# Nanobody substitutions at the surface of an Embleya DUF4259 protein

The target is a DUF4259 domain-containing protein from Embleya, possibly one domain of it: MGSWGVGPFDNDMATDFVRDLDNSPGSERIVMIERALEASADPSEGFLDHDEAAVAVAAAAIIAASLPGGTPFQVAFEPGSLTGEGLESIPTTVPQLAARALERVIAEDSELDTLWAETNEHEAWRTSVRMLRDSLTEAANEGA

The starting binder is a 112-residue nanobody (VHH): EVQLVESGGGLVQAGGSLRLSCVASGIKYPDGYRAWYRQPPGNERDWVATILNKKAASADSVKGRFTVSRDNAKNTLYLQMNSLEPEDTATYYCWDFFTGIWGQGTLVTVSS

Predicted structure:
């Protein structure tokens, strides 16, 4: 897989997604993120393609960064210079959607989880996703 | 500009302890997602421990021996390493999840 680390932006799919967001009007960004999360969270097919999973992790990380106390986008991401435009007020349903998307990413039917399982970094990667999911679950409970 | 600078590495005898520090600059959030990795000589980089908000996790190989913590006022991440073994010899790196930035590393050598 085209990944150089276990981080949410350590792969080509994630960096392409950030570039797409950066090139989009701020008004469209939350919808793009929601679509990426929904592609992962939808249980209907029982199989989660690794490209969709990687984008979902990136989208979830962006949501986590956009919540109160998160990392300002203007400092955070390579290759983009995302400014946080359009992400100033995250809809209250999105943190929980992101958490559900991440549950699928580490579920049995996830191609990305299967690919990481072939490496010595599986534990690190799964832990990183799980901790991100838990952070988003906490945010969903507090913002409700 | 985000920068991470590790320190505290050195030579220590097996059974000894070391405390590593990672000072971050250009980051202004108190509960950032940060990790320690290590690269043994001639091997791939291995995950050691991670901290996010108030929660921490560590690799099974160091569980019970290494503890990650931080001081948000100083924007500093720590790795307390106890009961060191020769297999812990590596360059230790600090990593920031959201920026993807790595530090330059600090060398730890554990002798028997």
């Amino acid at each position: 897989m085209g990944s150089w680390g276990v981080g949410p932006f350590d792969n080509d799919m994630a960096t392409d997604f950030v570039r797409d967001l950066d090139n989009s009007p701020g008004s469209e960004r939350i919808v793009m993120i929601e679509r990426a999360l929904e592609a992962s969270a939808d249980p209907s097919e029982g199989f989660l393609d690794h490209d969709e999973a990687a984008v979902a992790v990136a989208a979830a990380a962006i949501i986590a960064a956009s919540l109160p106390g998160g990392t300002p986008f203007q400092v955070a991401f390579e290759p983009g210079s995302l400014t946080g435009e359009g992400l100033e007020s995250i809809p209250t349903t999105v943190p929980q959607l992101a958490a559900r998307a991440l549950e699928r990413v580490i579920a049995e039917d996830s191609e990305l989880d299967t690919l990481w399982a072939e490496t010595n970094e599986h534990e690190a990667w799964r832990t990183s996703v799980r901790m991100l999911r838990d952070s988003l679950t906490e945010a969903a409970n507090e913002g409700a | 500009e985000v920068q991470l600078v590790e320190s505290g590495g050195g030579l220590v005898q097996a059974g000894g302890s070391l405390r590593l520090s990672c000072v971050a600059s250009g980051i202004k959030y108190p509960d950032g997602y940060r990790a320690w990795y290590r690269q043994p000589p001639g091997n791939e980089r291995d995950w050691v421990a991670t901290i996010l908000n108030k929660k921490a996790a560590s690799a099974d190989s160091v569980k019970g021996r290494f503890t990650v913590s931080r001081d948000n006022a100083k924007n500093t991440l720590y790795l307390q390493m106890n009961s060191l073994e020769p297999e812990d010899t590596a360059t230790y790196y600090c990593w920031d999840f959201f920026t993807g930035i790595w530090g330059q590393g600090t060398l730890v050598t554990v002798s028997s």

The site combines a helical stretch of the target from Glu121 to Glu138, helical Ala64 and Ala65, and loops at Val6 to Asp10, Gly69 to Gln74 and Asn120. Nanobody numbering is sequential along the chain, with no antibody scheme applied. All structures and binding effects here are computed predictions, and none has been measured. Each variant is compared with the parent sequence, meaning the best design up to that point.

## CDR1 and CDR2 along the target helix

Y33N replaces a CDR1 tyrosine that rests on target Ser128 and hydrogen-bonds to its backbone. The variant is about as likely to bind, by the model, and the parent stays. Asn33 only grazes target Thr71, but binder Trp95 and Phe98 pick up target Val6 and Phe73, which may offset the loss.

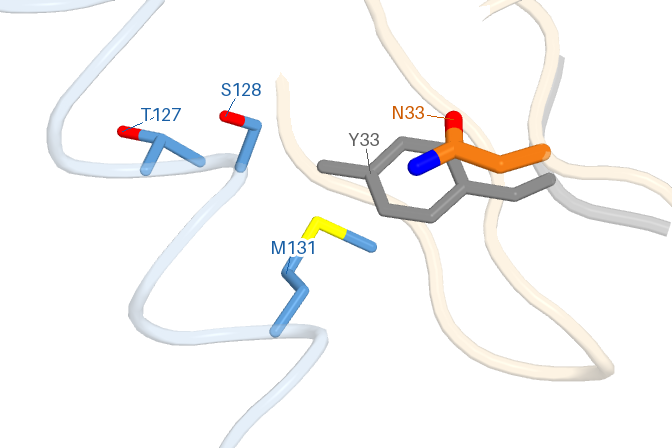
Y33N beside target Thr127, Ser128 and Met131, with the old side chain gray, the new one orange and target residues blue. Throughout, dashed lines are the polar contacts of just the one model drawn; the text goes by what most predictions agree on, which may be fewer bonds.

N53Y changes a CDR2 asparagine that brushes target Ser135 and Glu138. A weaker binder is expected. No reliable pose emerges, so poor accommodation of the rigid ring is only a guess.

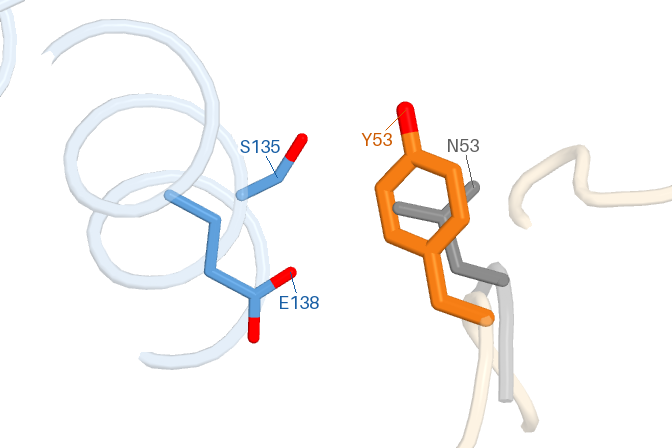
N53Y near target Ser135 and Glu138.

A59H enlarges a CDR2 alanine at the fringe of target Glu123. By the model, binding becomes less likely. The nanobody cannot be placed with confidence, which leaves the cause open.

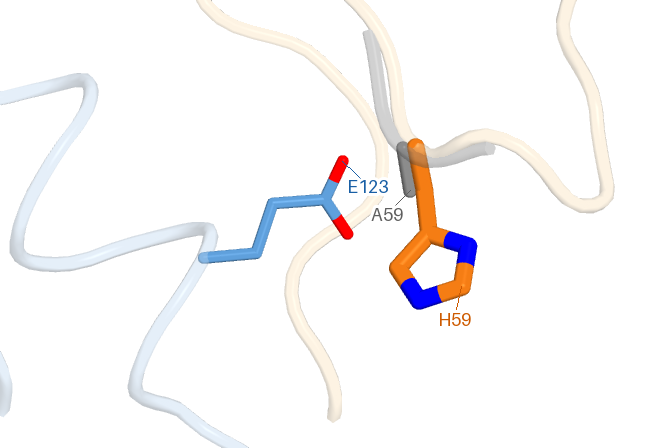
A59H near target Glu123, with the variant laid onto the parent's pose.

## CDR3 and the target's N-terminal loop

F97E puts an acid in place of a phenylalanine that packs against target Gly7, Pro8 and Leu132. This is expected to be a stronger binder, and it becomes the parent sequence. Glu97 keeps the Gly7 contact but sits near target Asp10, a like charge, so its own contacts hardly explain the gain.

The accompanying shift in pose may matter more. Framework Tyr37 now hydrogen-bonds to target Glu121, binder Arg45 forms a backbone hydrogen bond with target Asn120, and binder Phe98 reaches target Gln74. In exchange, three binder contacts go: Tyr29 with target Thr71, Trp95 with target Gly7, and the Tyr33 hydrogen bond.

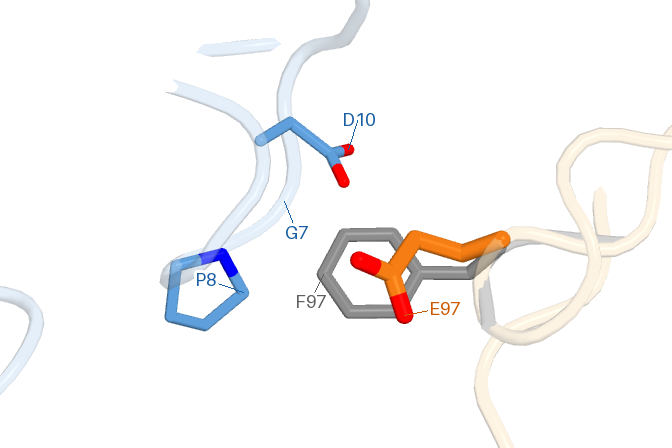
F97E beside target Gly7, Pro8 and Asp10, with the old binder laid onto the variant's pose.

## CDR2 around target Met131 and Glu138

L52R, A57G and S58P come together. Leu52 packs on target Met131, while Ala57 and Ser58 skim target Thr127 and Glu123. The combination is far less likely to bind, by the model, and has no dependable pose. A charge against methionine could be costly, as could the backbone effects of glycine and proline, but these cannot be separated.

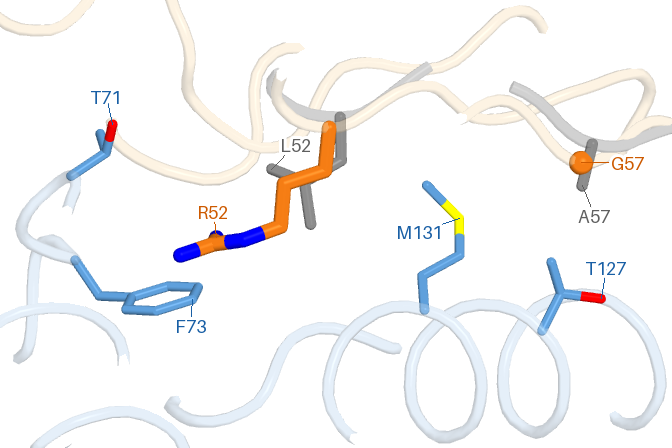
L52R and A57G with target Thr71, Phe73, Thr127 and Met131.

The next variant combines N53H, K55A and S58W. Lys55 forms a salt bridge with target Glu138, whereas Asn53 and Ser58 lightly touch target Thr71 and Glu123. It is expected to be a much weaker binder, again without a trustworthy pose. Alanine cannot make the salt bridge, a plausible cost, though either new ring might also contribute.

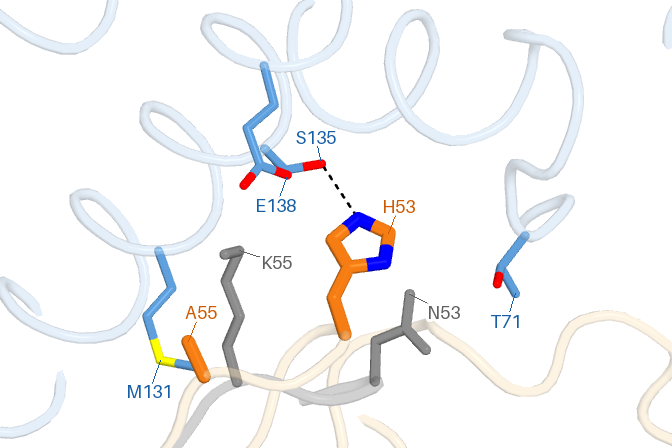
N53H and K55A with target Thr71, Met131, Ser135 and Glu138.

## CDR1 at the target's Pro72 loop

Y29F removes the hydroxyl from a tyrosine lying against target Pro72. Expected binding is essentially unchanged, and the parent is kept. Phe29 settles on target Thr71 and Gln74, and binder Glu97 gains target Pro8. The hydroxyl therefore seems dispensable.

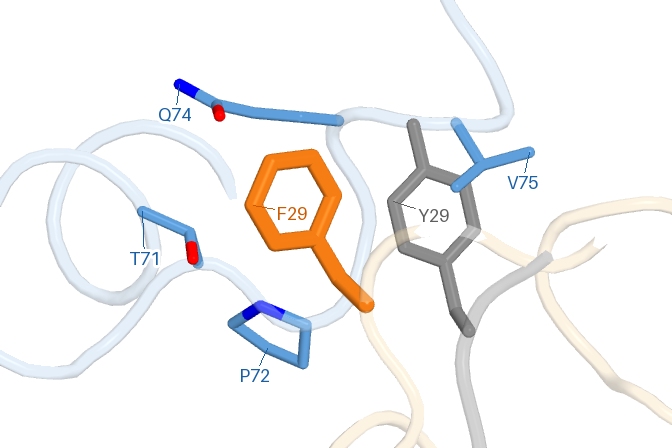
Y29F among target Thr71, Pro72, Gln74 and Val75.

## CDR2 and its neighbors across the site

I51T swaps an isoleucine that scarcely reaches target Met131 for a smaller, polar residue. The model makes this variant more likely to bind, and it is carried forward. Thr51 has equally little contact, but binder Tyr33 regains its hydrogen bond to the target Ser128 backbone and packs on target Pro8, while binder Lys55 meets target Asp134. The benefit is probably indirect, through how the neighboring loops sit.

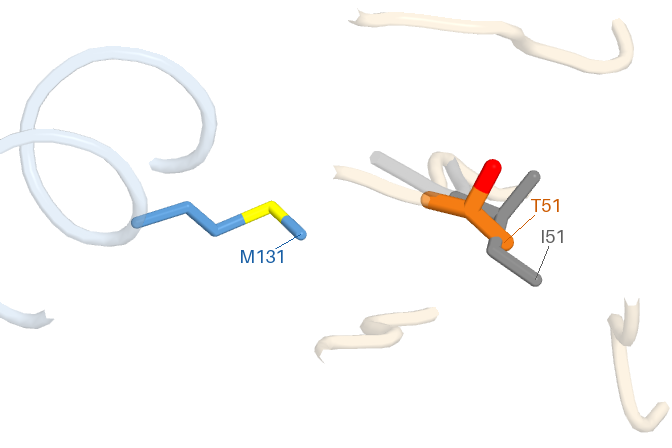
I51T near target Met131.

T50W, A56V and F98L alter two loops at once. Thr50 packs on target Met131, Ala56 grazes it, and Phe98 lies against target Phe77. The result is expected to bind much more weakly. Yet Trp50 spreads over target Val6, Thr127, Ser128 and Met131 and hydrogen-bonds to the Ala124 backbone. Val56 remains marginal, and Leu98 moves to target Pro72 and Gln74. The added contacts do not explain the decline, and no one substitution can be blamed from this variant.

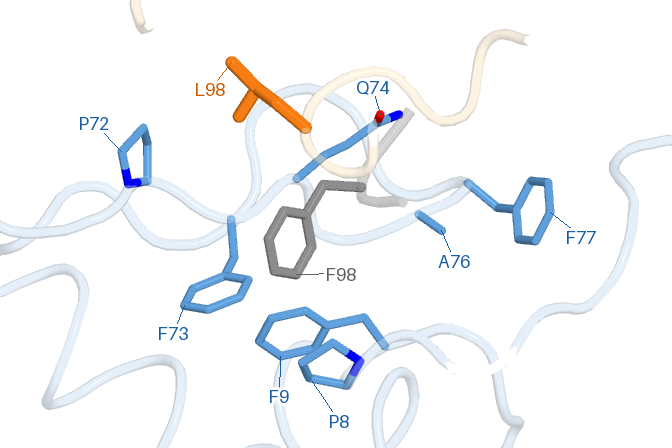
F98L with target Pro8, Phe9, Pro72, Phe73, Gln74, Ala76 and Phe77.

N53R lengthens a residue that has no consistent target contact in the current parent. Binding is far less likely, by the model. Arg53 does hydrogen-bond to the backbone of target Ala64 and Gly69, so the contacts alone leave the loss unexplained.

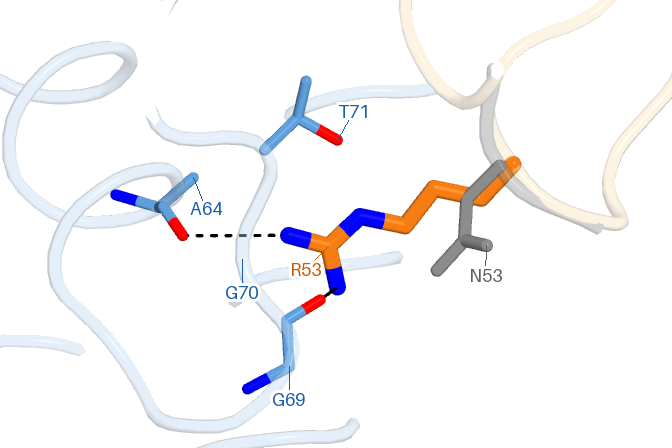
N53R beside target Ala64, Gly69, Gly70 and Thr71.

L52Y, N53R and F98V follow as a set, replacing the leucine on target Met131, the unengaged asparagine and the phenylalanine on target Phe77. This variant is expected to be a stronger binder and takes over as the parent sequence. Tyr52 covers target Met131 and Leu132. Arg53 packs on target Ala64 and hydrogen-bonds to its backbone and to Ser135, while Val98 just brushes target Gln74. Binder Tyr33 and Lys55 also close in on Met131.

Since arginine alone was harmful, its effect appears to depend on its partners. The tyrosine may help position it, although F98V could share the credit.

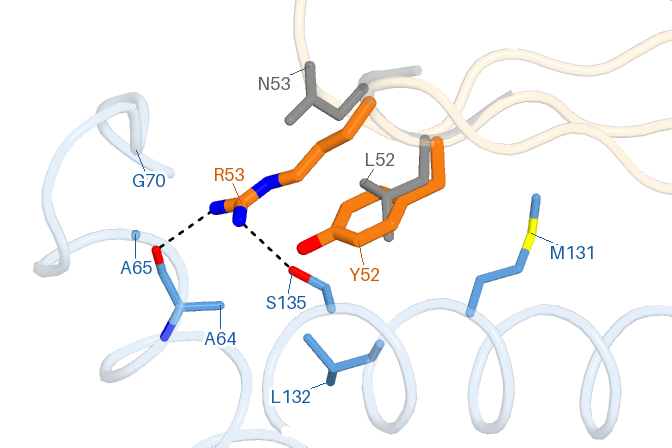
L52Y and N53R with target Ala64, Ala65, Gly70, Met131, Leu132 and Ser135.

Y52I exchanges the ring on target Met131 and Leu132 for a branched aliphatic side chain. A much weaker binder is expected. Ile52 touches target Phe73 and Met131 but misses Leu132, and binder Tyr33 loses both its hydrogen bond and its Met131 contact. New packing of binder Tyr37 on target Glu121 and binder Glu97 on target Asp10 evidently does not compensate. The ring at 52 probably supports the surrounding cluster.

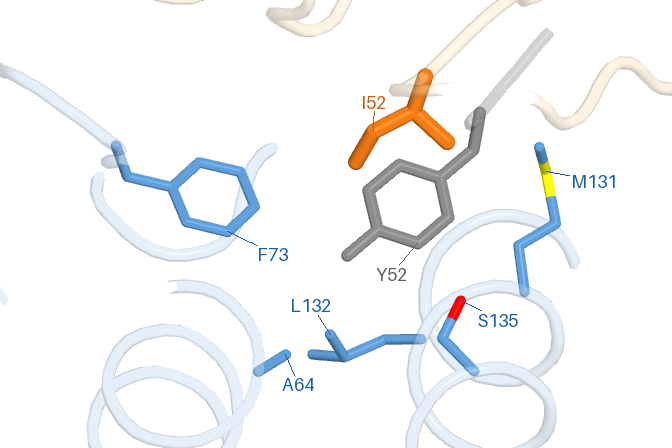
Y52I with target Ala64, Phe73, Met131, Leu132 and Ser135.

## CDR1 and CDR2 facing target Ser128 and Met131

In the Y29R, Y33F and A57Q variant, the old residues are Tyr29 on target Pro72, Tyr33 on target Pro8, Ser128 and Met131, and Ala57 at the edge of target Thr127 and Met131. It is less likely to bind, by the model. Arg29 packs on target Thr71 and Ala76, Gln57 packs on target Thr127, and binder Asp31 gains a hydrogen bond to Thr71. Phe33 retains the packing but cannot hydrogen-bond to Ser128. That may contribute, but it is not isolated, and Y33N cost nothing overall in the starting design.

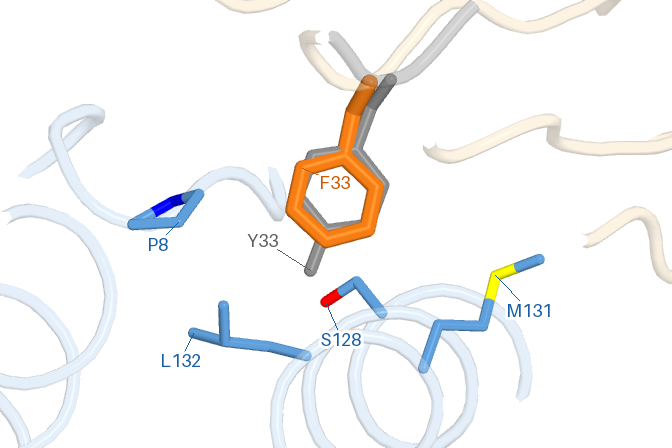
Y33F with target Pro8, Ser128, Met131 and Leu132.

T50W, now alone, replaces the threonine against target Met131. The model finds binding far less likely and gives no convincing pose. Both variants with Trp50 fare poorly, suggesting that an indole is too bulky here.

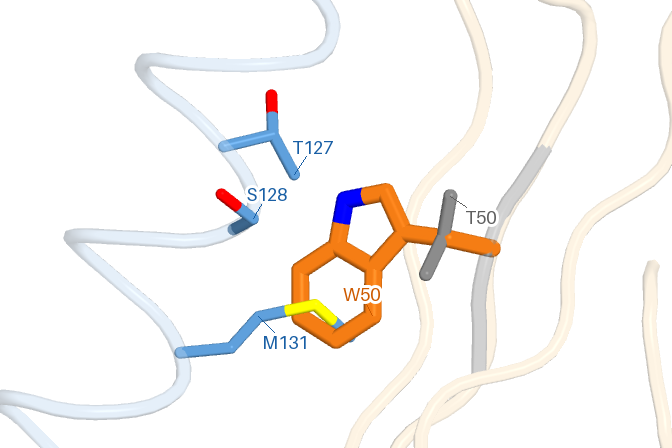
T50W near target Thr127, Ser128 and Met131, with the variant laid onto the parent's pose.

Y52S trades the ring covering target Met131 and Leu132 for a short side chain that still has a hydroxyl. Expected binding is much weaker, and the placement is uncertain. Together with Y52I, this suggests that neither a hydroxyl nor aliphatic bulk replaces tyrosine in this parent.

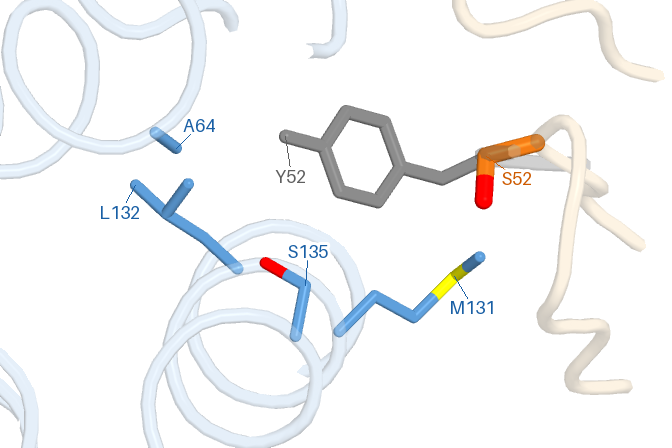
Y52S with target Ala64, Met131, Leu132 and Ser135.

## Positions across the three CDRs

P30L, S58H and E97M are made together. Pro30 has no stable target contact, Ser58 skims target Glu123, and Glu97 lies on target Gly7 near Asp10. The variant is expected to be a far weaker binder. Leu30 stays unengaged, His58 remains peripheral, Met97 keeps Gly7, and binder Asp31 loses its packing on target Thr71. Removing the like-charge pairing is not enough to help in this combination. Losing proline might loosen CDR1, but the cause is unresolved.

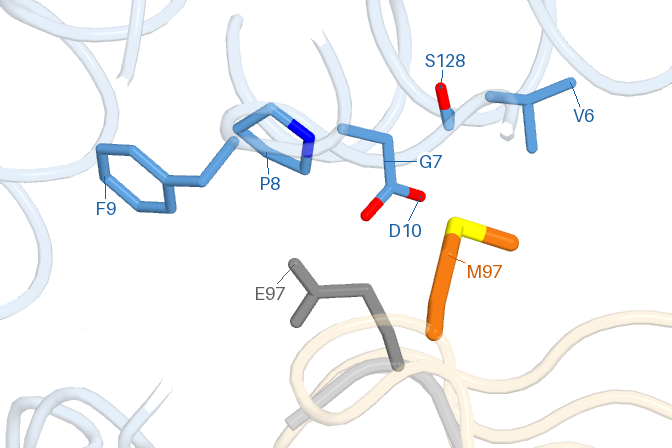
E97M with target Val6, Gly7, Pro8, Phe9, Asp10 and Ser128.

## The whole interface

The best design overall carries I51T, L52Y, N53R, F97E and F98V: EVQLVESGGGLVQAGGSLRLSCVASGIKYPDGYRAWYRQPPGNERDWVATTYRKKAASADSVKGRFTVSRDNAKNTLYLQMNSLEPEDTATYYCWDEVTGIWGQGTLVTVSS

It is far more likely to bind than the starting nanobody, by the model, although confidence in its interface is only moderate.

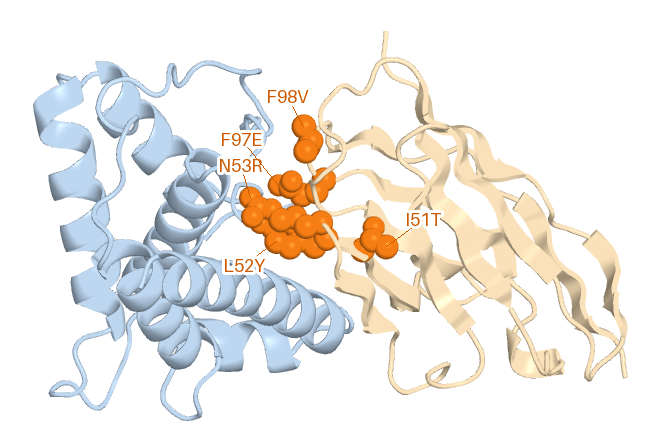
The final complex, with the target pale blue, the binder pale orange and side chains that differ from the start as orange spheres.

The predictions favor close packing around target Met131, with a compact Thr50 and an aromatic Tyr52 that also reaches target Leu132. Binder Tyr33 joins this cluster and bonds to the target Ser128 backbone, while Lys55 supplies a positive charge for target Glu138. Arg53 links target Ala64 and Ser135, but is favored only in the company of Tyr52 and Val98. Thr51 and Glu97 are preferred to the original hydrophobic residues, apparently for indirect reasons.

The framework contributes too: Trp47 lies on target Glu123, Ala124 and Thr127, Tyr37 bonds to target Glu121, and Glu44 and Arg45 bond to target Asn120. At binder position 29, either tyrosine or phenylalanine seems acceptable.

The predictions argue against tryptophan at binder position 50, isoleucine or serine at 52, tyrosine or an unaccompanied arginine at 53, and histidine at 59. Changes at 58 and loss of Lys55 appear only in unfavorable combinations, so they deserve caution, though their individual effects are unknown.